Editing a minibinder against an Arthrobacter DUF306 domain

The binder covered an exposed strand of the target, the loops beside it and a neighbouring patch of nonpolar and positively charged side chains. The target was a DUF306 domain-containing protein from an unclassified Arthrobacter, and the binder had 67 residues.

Target sequence: MDEAPCGKYTSVAGSDDDTPITWLTAGEVTAQLSKRDGDTYLTVVMPCGPLDAVVTIDGSTMRITGQRALGASGCIEGRGERRDWVLEFLEGDVGLGYSNNTLTWTNGKDSLSFVTR

Starting binder sequence: QKLTEKELFIELLKENFPDVAEKVTESDIVEENGYYYLTVEGQEYVLRKSMFEDDDKKYYLWYLLIP

The two are predicted to dock like this:
């Protein structure tokens, strides 16, 4: 797998098992990968506030392994379920694929795809 | 209607860690230098305000930190 470059990615697709998640196609989740002092940082902007986390990427597997910080920007009724889905998706090992400026995350039967911003 | 900082801490715990929230009250929260601390079953949770920047716009947000 080509290593995904640092930068910002905007969601364009996702699925819960085999069921497409339509709200992901409108770019409501963004991911930013950056490196500082040997650590890899992930910022996920999603409904109800961002997530900042330190991650480890080993081959094609990403895991949150350090500090996590959940920002609170308020929840419009019904948006909390979207945030919960993303947070649950990021638990454990997340498979990474990068090709043709598309970053794909997988966790079990679930998936999330992004394009470069 | 605005929540106090300790009320906000409890609300964020209810939203993100409901099992933790069931075990604590506002009186368990310690404030020091604008940070709010809570220790439950050997794990420390922190509430603090920090700057978040998105697309060159800056926001002050309350963050729930997990060690």
């Amino acid at each position: 797998m080509d290593e995904a470059p640092c930068g910002k990615y905007t969601s364009v697709a996702g699925s819960d098992d085999d069921t497409p998640i339509t709200w992901l196609t409108a770019g409501e989740v963004t991911a930013q990968l950056s490196k500082r002092d040997g650590d890899t940082y992930l910022t996920v902007v999603m409904p109800c506030g961002p997530l900042d986390a330190v991650v480890t990427i080993d081959g094609s597997t990403m895991r949150i392994t350090g500090q996590r910080a959940l920002g609170a920007s308020g929840c419009i009724e019904g948006r909390g379920e979207r945030r919960d889905w993303v947070l649950e998706f990021l638990e454990g090992d997340v498979g990474l694929g990068y090709s043709n400026n598309t970053l794909t995350w997988t966790n079990g039967k679930d998936s999330l795809s992004f394009v470069t911003r | 209607q605005k929540l106090t900082e300790k009320e906000l801490f409890i609300e964020l715990l209810k939203e993100n860690f409901p099992d933790v929230a069931e075990k604590v009250t506002e009186s368990d929260i310690v404030e020091e230098n604008g940070y709010y601390y809570l220790t439950v079953e050997g794990q420390e949770y922190v509430l603090r305000k920090s700057m978040f920047e998105d697309d060159d716009k800056k926001y002050y947000l309350w963050y729930l930190l997990i060690p």

All structures were predicted, and every effect on binding was computed from those models rather than measured.

At the start, the binder's fourth strand ran along the target's, with Trp62, Leu64 and Ile66 making backbone hydrogen bonds to target Ala72, Leu70 and Arg68, respectively. Binder Leu12, Phe52, Leu61, Tyr63 and Leu65 added side-chain packing, and Asp55 formed salt bridges with target Lys8 and Arg117. A script chose the edits, and each mutant was made from and compared with the best design so far, called the working design.

With asparagine in place of Lys2 and aspartate in place of Tyr35, the binder's hold was predicted to tighten. Neither position, one in the opening loop and one in the second strand, had a steady contact with the target before or after, so contacts did not explain the gain. Both edits entered the working design.

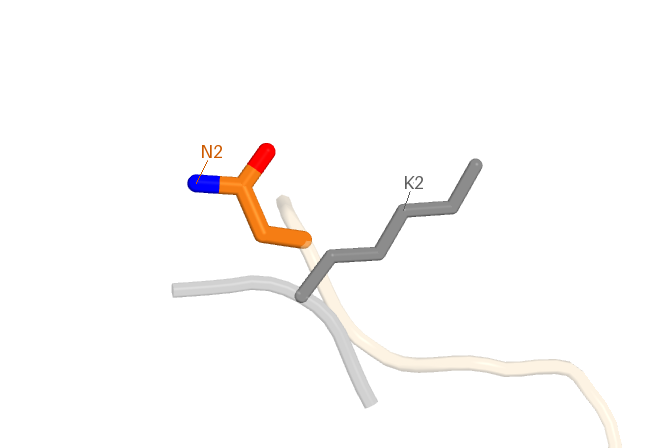
Asparagine in place of binder Lys2, with the old side chain gray and the new one orange; target residues, blue in the close-ups, are too distant to appear. These views use one predicted model apiece and draw its polar contacts as dashes; the discussion ignores those that don't recur across predictions.

Predicted affinity following valine in place of Tyr63 and glutamine in place of Ile66 decreased sharply, and no reliable complex was obtained. Binder Tyr63 had lain across target Pro50, Ala69, Leu70 and Gly71, while Ile66 had rested against Leu70. Valine probably covered too little of the surface under the ring, although the polar glutamine could also have contributed. The pair was dropped.

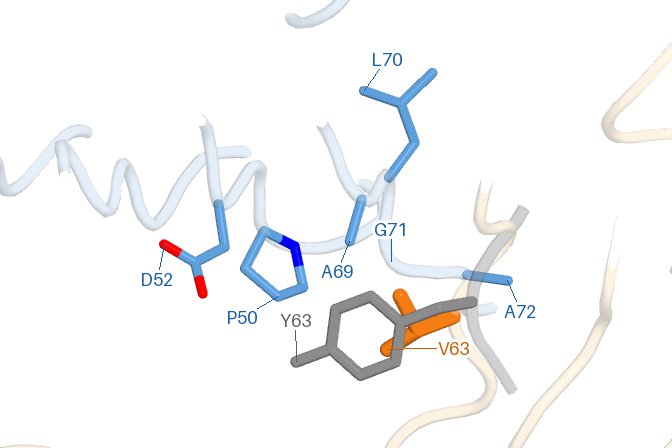
Valine in place of binder Tyr63, with target Pro50, Asp52 and Ala69 through Ala72.

The sequence containing leucine in place of Glu15 and phenylalanine in place of Leu64 bound more loosely in the prediction. Glu15, in the binder's first helix, had formed a salt bridge with target Arg83, and uncharged leucine made no steady contact. Phe64 kept the backbone bond to target Leu70 and reached Ala72, while binder Pro67 gained a backbone bond to Arg68. The added contacts brought no net benefit, and neither edit was kept.

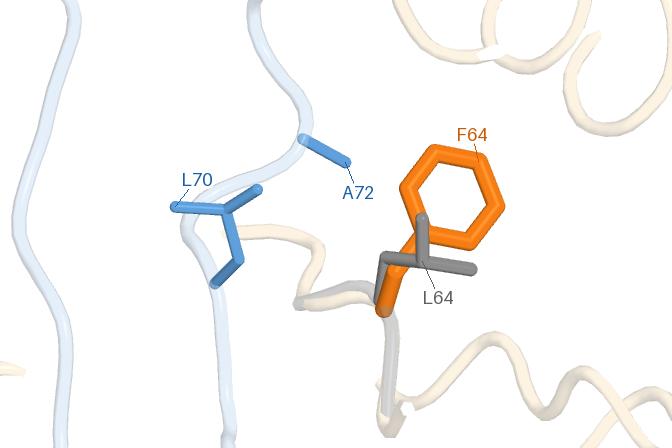
Phenylalanine in place of binder Leu64, with target Leu70 and Ala72.

Arginine in place of Tyr63 and alanine in place of Leu64 left the modelled hold far looser than the working design's. The binder could not be placed with confidence, and both edits were discarded. Arginine plausibly suited the nonpolar patch around target Pro50 and Ala69 poorly, while alanine removed bulk from the strand position bonded to Leu70.

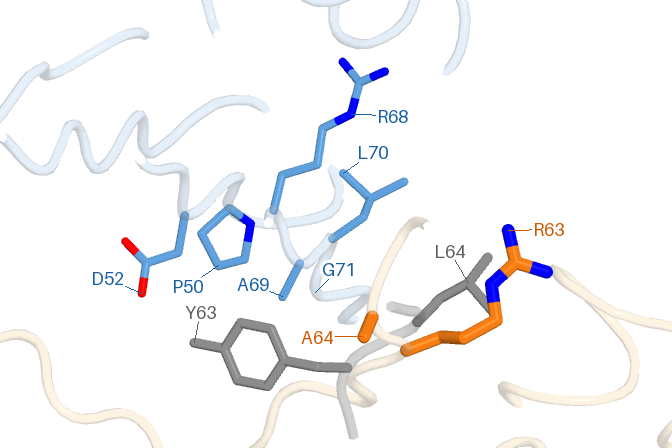
Arginine in place of binder Tyr63 and alanine in place of Leu64, with target Pro50, Asp52 and Arg68 through Gly71.

Aspartate in place of Glu15 and alanine in place of Leu64 were predicted to reduce affinity greatly. Again no dependable pose emerged, and the pair was set aside. Aspartate kept the charge that had met target Arg83, on a shorter side chain. Alanine could still form a backbone bond but favors strands less than leucine, so its recurrence hinted that the side chain at binder position 64 helped support the pairing.

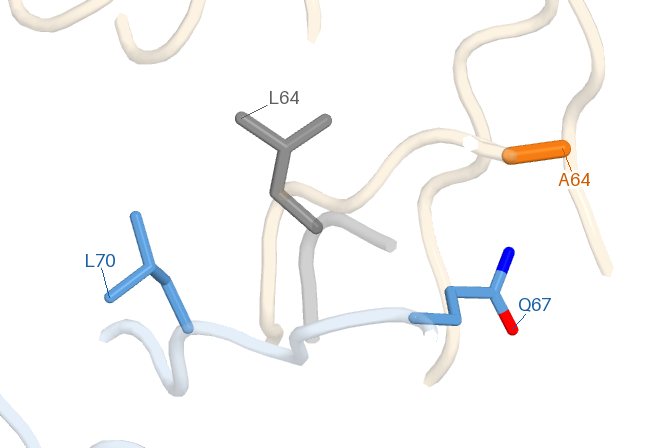
Alanine in place of binder Leu64, laid onto the earlier design's pose, with target Gln67 and Leu70.

Next came isoleucine in place of Leu65 and valine in place of Ile66. Predicted affinity improved. Ile65 sat against target Gln67 and Ala69, as leucine had. Val66 retained the backbone bond to Arg68, and its side chain met Arg68 where isoleucine had met Leu70. Residues that branch at the beta carbon favor strands, so an additional one may have steadied this segment, though neither edit was tested alone. The salt bridge from binder Glu15 to target Arg83 disappeared, suggesting that it was dispensable. Both edits were carried forward.

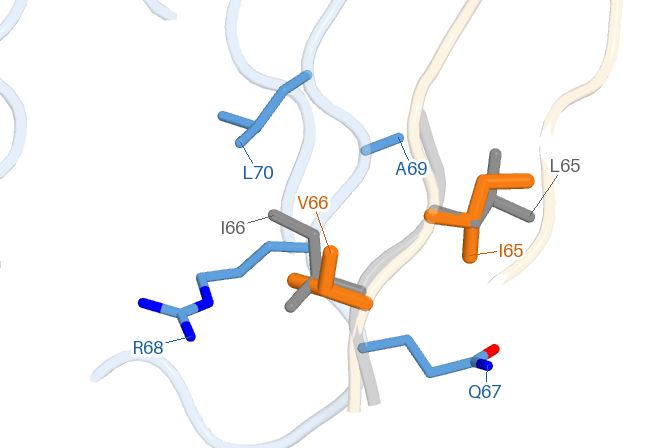
Isoleucine in place of binder Leu65 and valine in place of Ile66, with target Gln67 through Leu70.

Given leucine in place of Asp54 and tryptophan in place of Pro67, the hold was expected to loosen greatly. Asp54, in the binder's third strand, had only grazed target Val45, and leucine made no steady contact. The terminal Pro67 had brushed target Gly66, Gln67 and Arg68, whereas tryptophan leaned on Gln67. Such small contact changes did not explain the size of the loss, though removing an acid from a binder facing basic residues may have mattered. The pair was dropped.

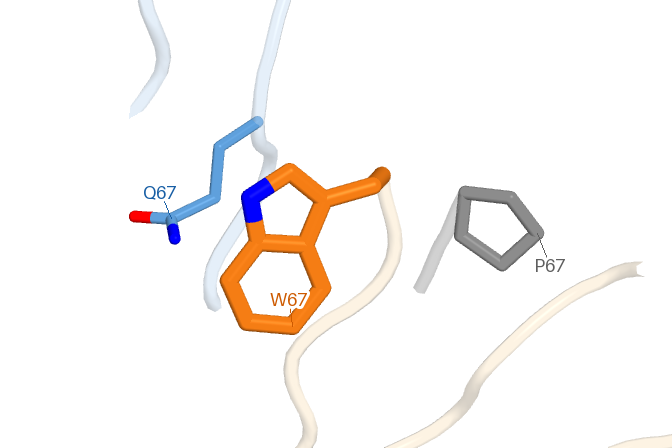
Tryptophan in place of binder Pro67, with target Gln67.

Computed affinity after lysine in place of Asp55 and phenylalanine in place of Leu64 fell below that of the working design. Asp55, in a binder loop, had formed a salt bridge with target Lys8; lysine put a like charge there and hardly reached it. Phe64 kept its backbone bond to Leu70 and also pressed against that residue. Charge reversal was a plausible cause, but Phe64 had now appeared in two weaker predictions and could not be cleared. Neither edit was retained.

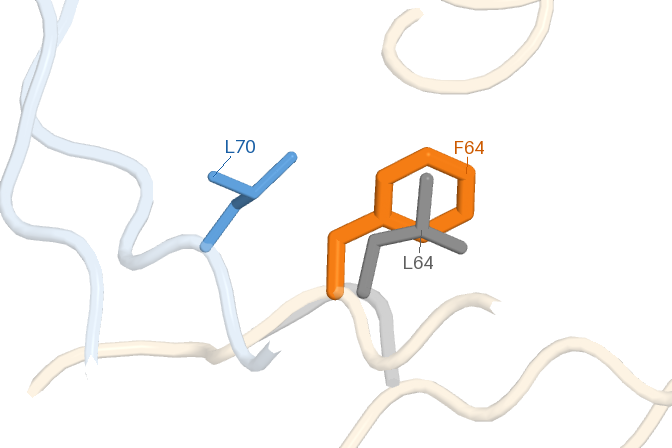
Phenylalanine in place of binder Leu64, with target Leu70.

The mutant containing isoleucine in place of Leu61 and histidine in place of Tyr63 was modelled as binding far more loosely. It gave no trustworthy complex and was discarded. Binder Leu61 had contacted target Pro50 and Ser73, next to the patch under Tyr63. Histidine retained a ring, but a smaller, more polar one that presumably covered the patch less well.

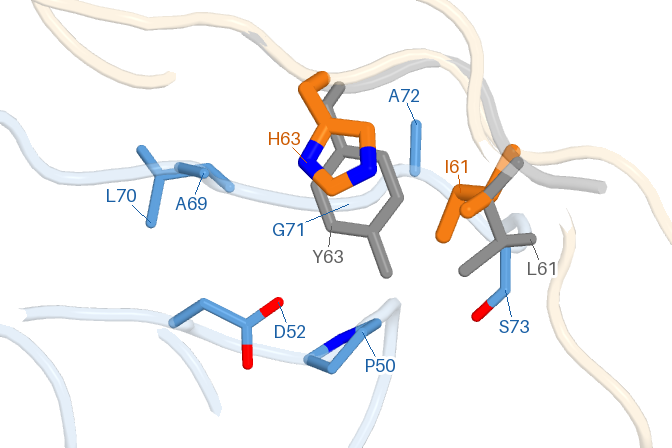
Histidine in place of binder Tyr63 and isoleucine in place of Leu61, laid onto the earlier design's pose, with target residues including Pro50, Ala69, Gly71 and Ser73.

Leucine in place of Tyr63 and methionine in place of Ile65 left the predicted hold much looser. The binder's placement became uncertain, and the edits were dropped. Both new side chains were hydrophobic, but leucine lacked a broad, flat face to lay over target Pro50 and Gly71, and methionine offered Gln67 and Ala69 a more flexible partner. Every replacement of Tyr63 had lost the pose, which implicated the tyrosine, although each came with a second edit.

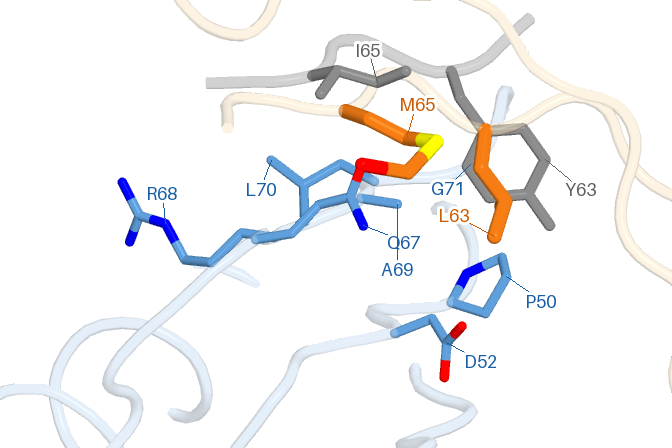
Leucine in place of binder Tyr63 and methionine in place of Ile65, with target Pro50, Asp52 and Gln67 through Gly71.

Arginine in place of Leu61 and leucine in place of Val66, compared with the working design, were predicted to reduce affinity severely. Arg61 still met target Pro50 but exchanged Ser73 for Gly71. Leu66 kept valine's contacts with Arg68 and added Leu70. A long, charged side chain may have fitted poorly beside the proline, or leucine may have supported the strand less well than valine. Neither was kept.

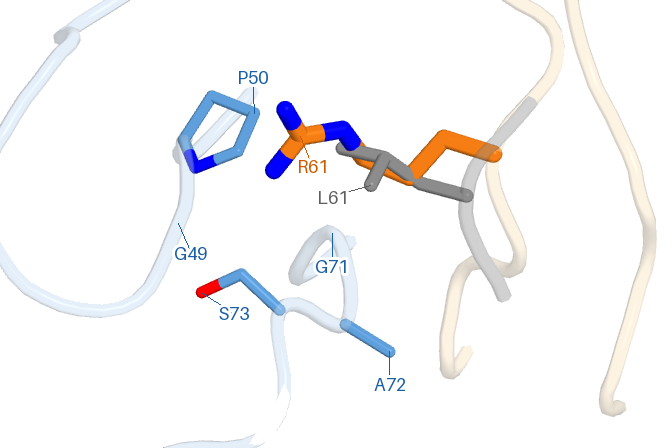
Arginine in place of binder Leu61, with target Gly49, Pro50 and Gly71 through Ser73.

The following mutant had glutamate in place of both Asp19 and Tyr59. Computed affinity improved. These positions, in the binder's second helix and fourth strand, made no steady target contact in either form, so the cause was not visible at the interface. Glutamate favors helices more than aspartate does, and added negative charge might have suited the target's basic residues, but both ideas remained conjecture. The pair joined the working design.

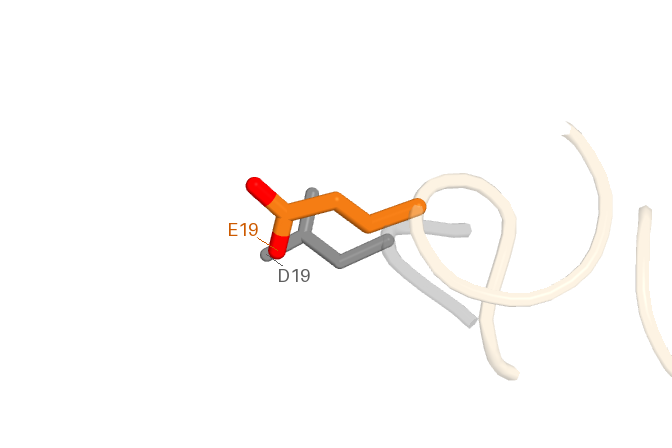
Glutamate in place of binder Asp19, with no target residue near enough to be drawn.

Once isoleucine stood in place of Leu64 and proline in place of Val66, the predicted hold loosened drastically. No convincing pose remained, and the edits were discarded. These positions had made backbone bonds to target Leu70 and Arg68. Proline has no amide hydrogen to donate and fits poorly in a regular strand, making it the likelier cause, though isoleucine's share was unknown.

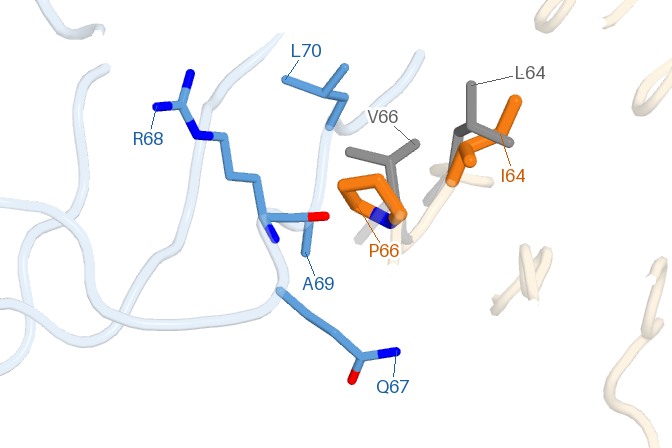
Proline in place of binder Val66 and isoleucine in place of Leu64, laid onto the earlier design's pose, with target Gln67 through Leu70.

Modelled affinity following leucine in place of Asn16 and tyrosine in place of Leu61 decreased. Asn16, in the binder's first helix, had hydrogen-bonded to target Arg83; leucine could not, and only skimmed Arg83 and Leu70. Tyr61 added target Gly71 and Ala72 to leucine's contacts. Binder Glu15 and Asp54 gained salt bridges to Arg83 and Lys8, respectively, and Phe17 settled against Leu70. The lost hydrogen bond or an awkwardly large ring may have outweighed these additions. The pair was not carried forward.

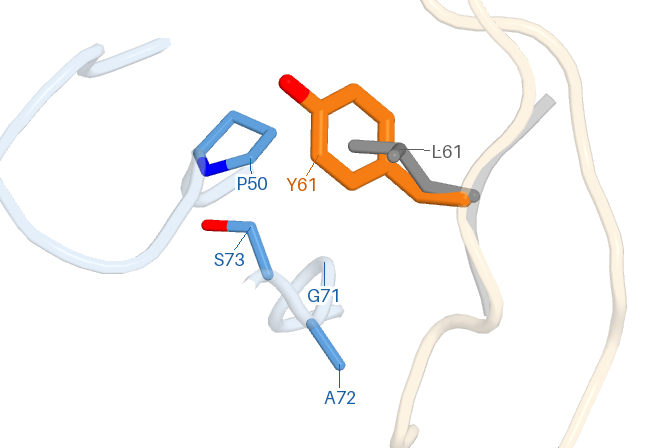
Tyrosine in place of binder Leu61, with target Pro50 and Gly71 through Ser73.

The sequence containing isoleucine in place of both Phe17 and Leu61 bound about as tightly as the working design in the prediction. The binder's loop residue 17 lost its faint contact with target Leu70. Ile61 kept Pro50 and traded Ser73 for Gly71, while Val66 lost its packing against Arg68. Isoleucine thus seemed tolerable at position 61, pointing to histidine as the problem in their earlier pairing. The working design stayed unchanged.

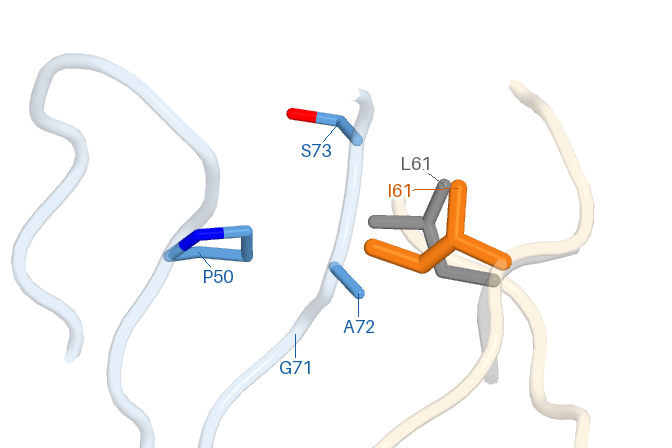
Isoleucine in place of binder Leu61, with target Pro50 and Gly71 through Ser73.

Serine in place of Asn16 and phenylalanine in place of Leu61 left the computed hold far looser. Serine, though polar, was perhaps too short to reach target Arg83, and the hydrogen bond vanished. Phe61 covered the same residues as tyrosine had, binder Phe52 gained target Thr43, and Asp54 bridged to Lys8. Both aromatic replacements at 61 had coincided with loss of Asn16, so the two effects could not be separated. The edits were dropped.

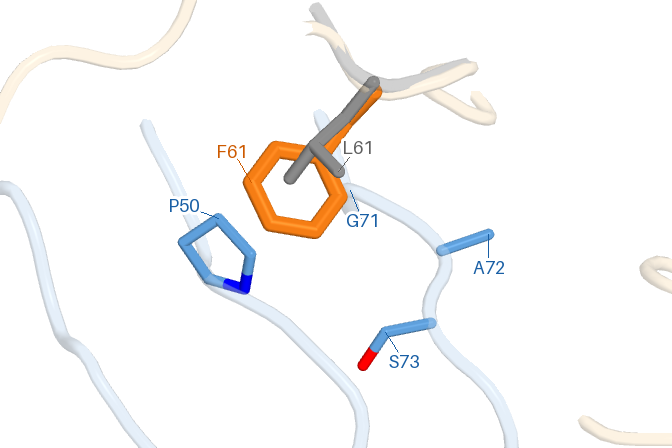
Phenylalanine in place of binder Leu61, with target Pro50 and Gly71 through Ser73.

Asparagine in place of Glu44 and methionine in place of Trp62 were predicted to reduce affinity greatly. Position 44, in the binder's third strand, had no steady target contact either way. Met62 kept the backbone bond to target Ala72 and added side-chain contact with it, but the binder shifted. Binder Asn16 left Arg83 for Ser73 and the backbone of Gly74, Phe17 replaced Leu12 against Ala72, and Asp55 lost its salt bridge to Arg117. Tryptophan's bulk may have braced the original arrangement. Neither edit was kept.

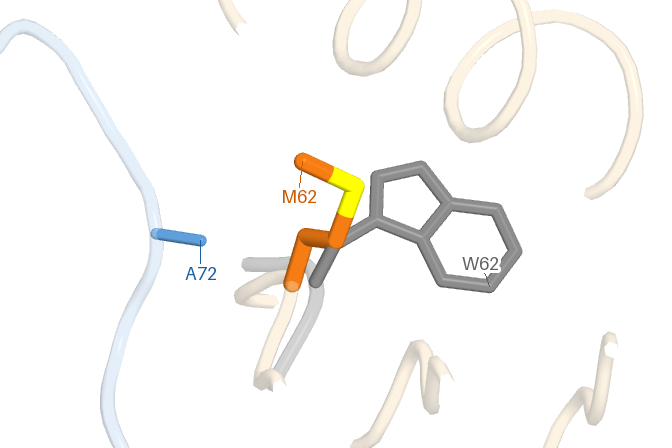
Methionine in place of binder Trp62, with target Ala72.

The best design overall therefore carried Asn2, Glu19, Asp35, Glu59, Ile65 and Val66. It had a confidently modelled interface and was predicted to bind far better than the starting design.

Final binder sequence: QNLTEKELFIELLKENFPEVAEKVTESDIVEENGDYYLTVEGQEYVLRKSMFEDDDKKEYLWYLIVP

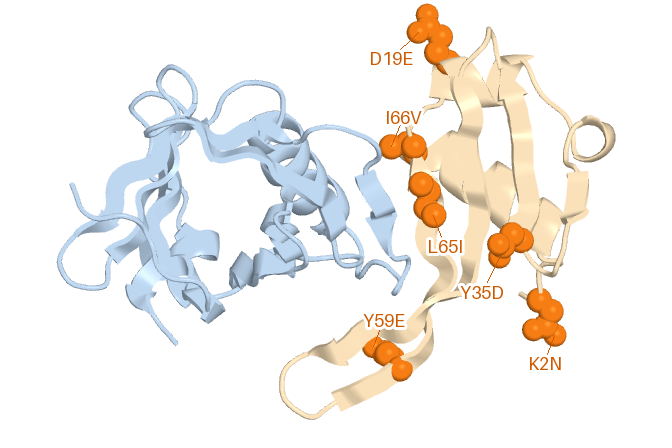
The whole final complex, with the target pale blue, the binder pale orange and the side chains that differ from the start as orange spheres.

For this target, the predictions favored a binder strand paired through positions 62, 64 and 66 with target Ala72, Leu70 and Arg68. They favored tyrosine at 63 over the patch around Pro50, a medium aliphatic side chain at 61, tryptophan at 62, leucine at 64, and beta-branched residues at 65 and 66. Around that strand, the best model placed binder Phe52 against target Val45 and Pro50, Leu12 against Ala72, and Asn16 in a hydrogen bond with Arg83. The acidic Asp54 and Asp55 both met target Arg117, and Asp55 also met Lys8.

With the caution that all edits came in pairs, the predictions argued against replacing Tyr63, shrinking residues 62 or 64, putting proline in the paired strand, placing large or charged side chains at 61, and removing Asn16 or the acids at 54 and 55. Extra contacts alone did not signal better predicted binding, while polar and acidic replacements away from the interface twice accompanied a gain.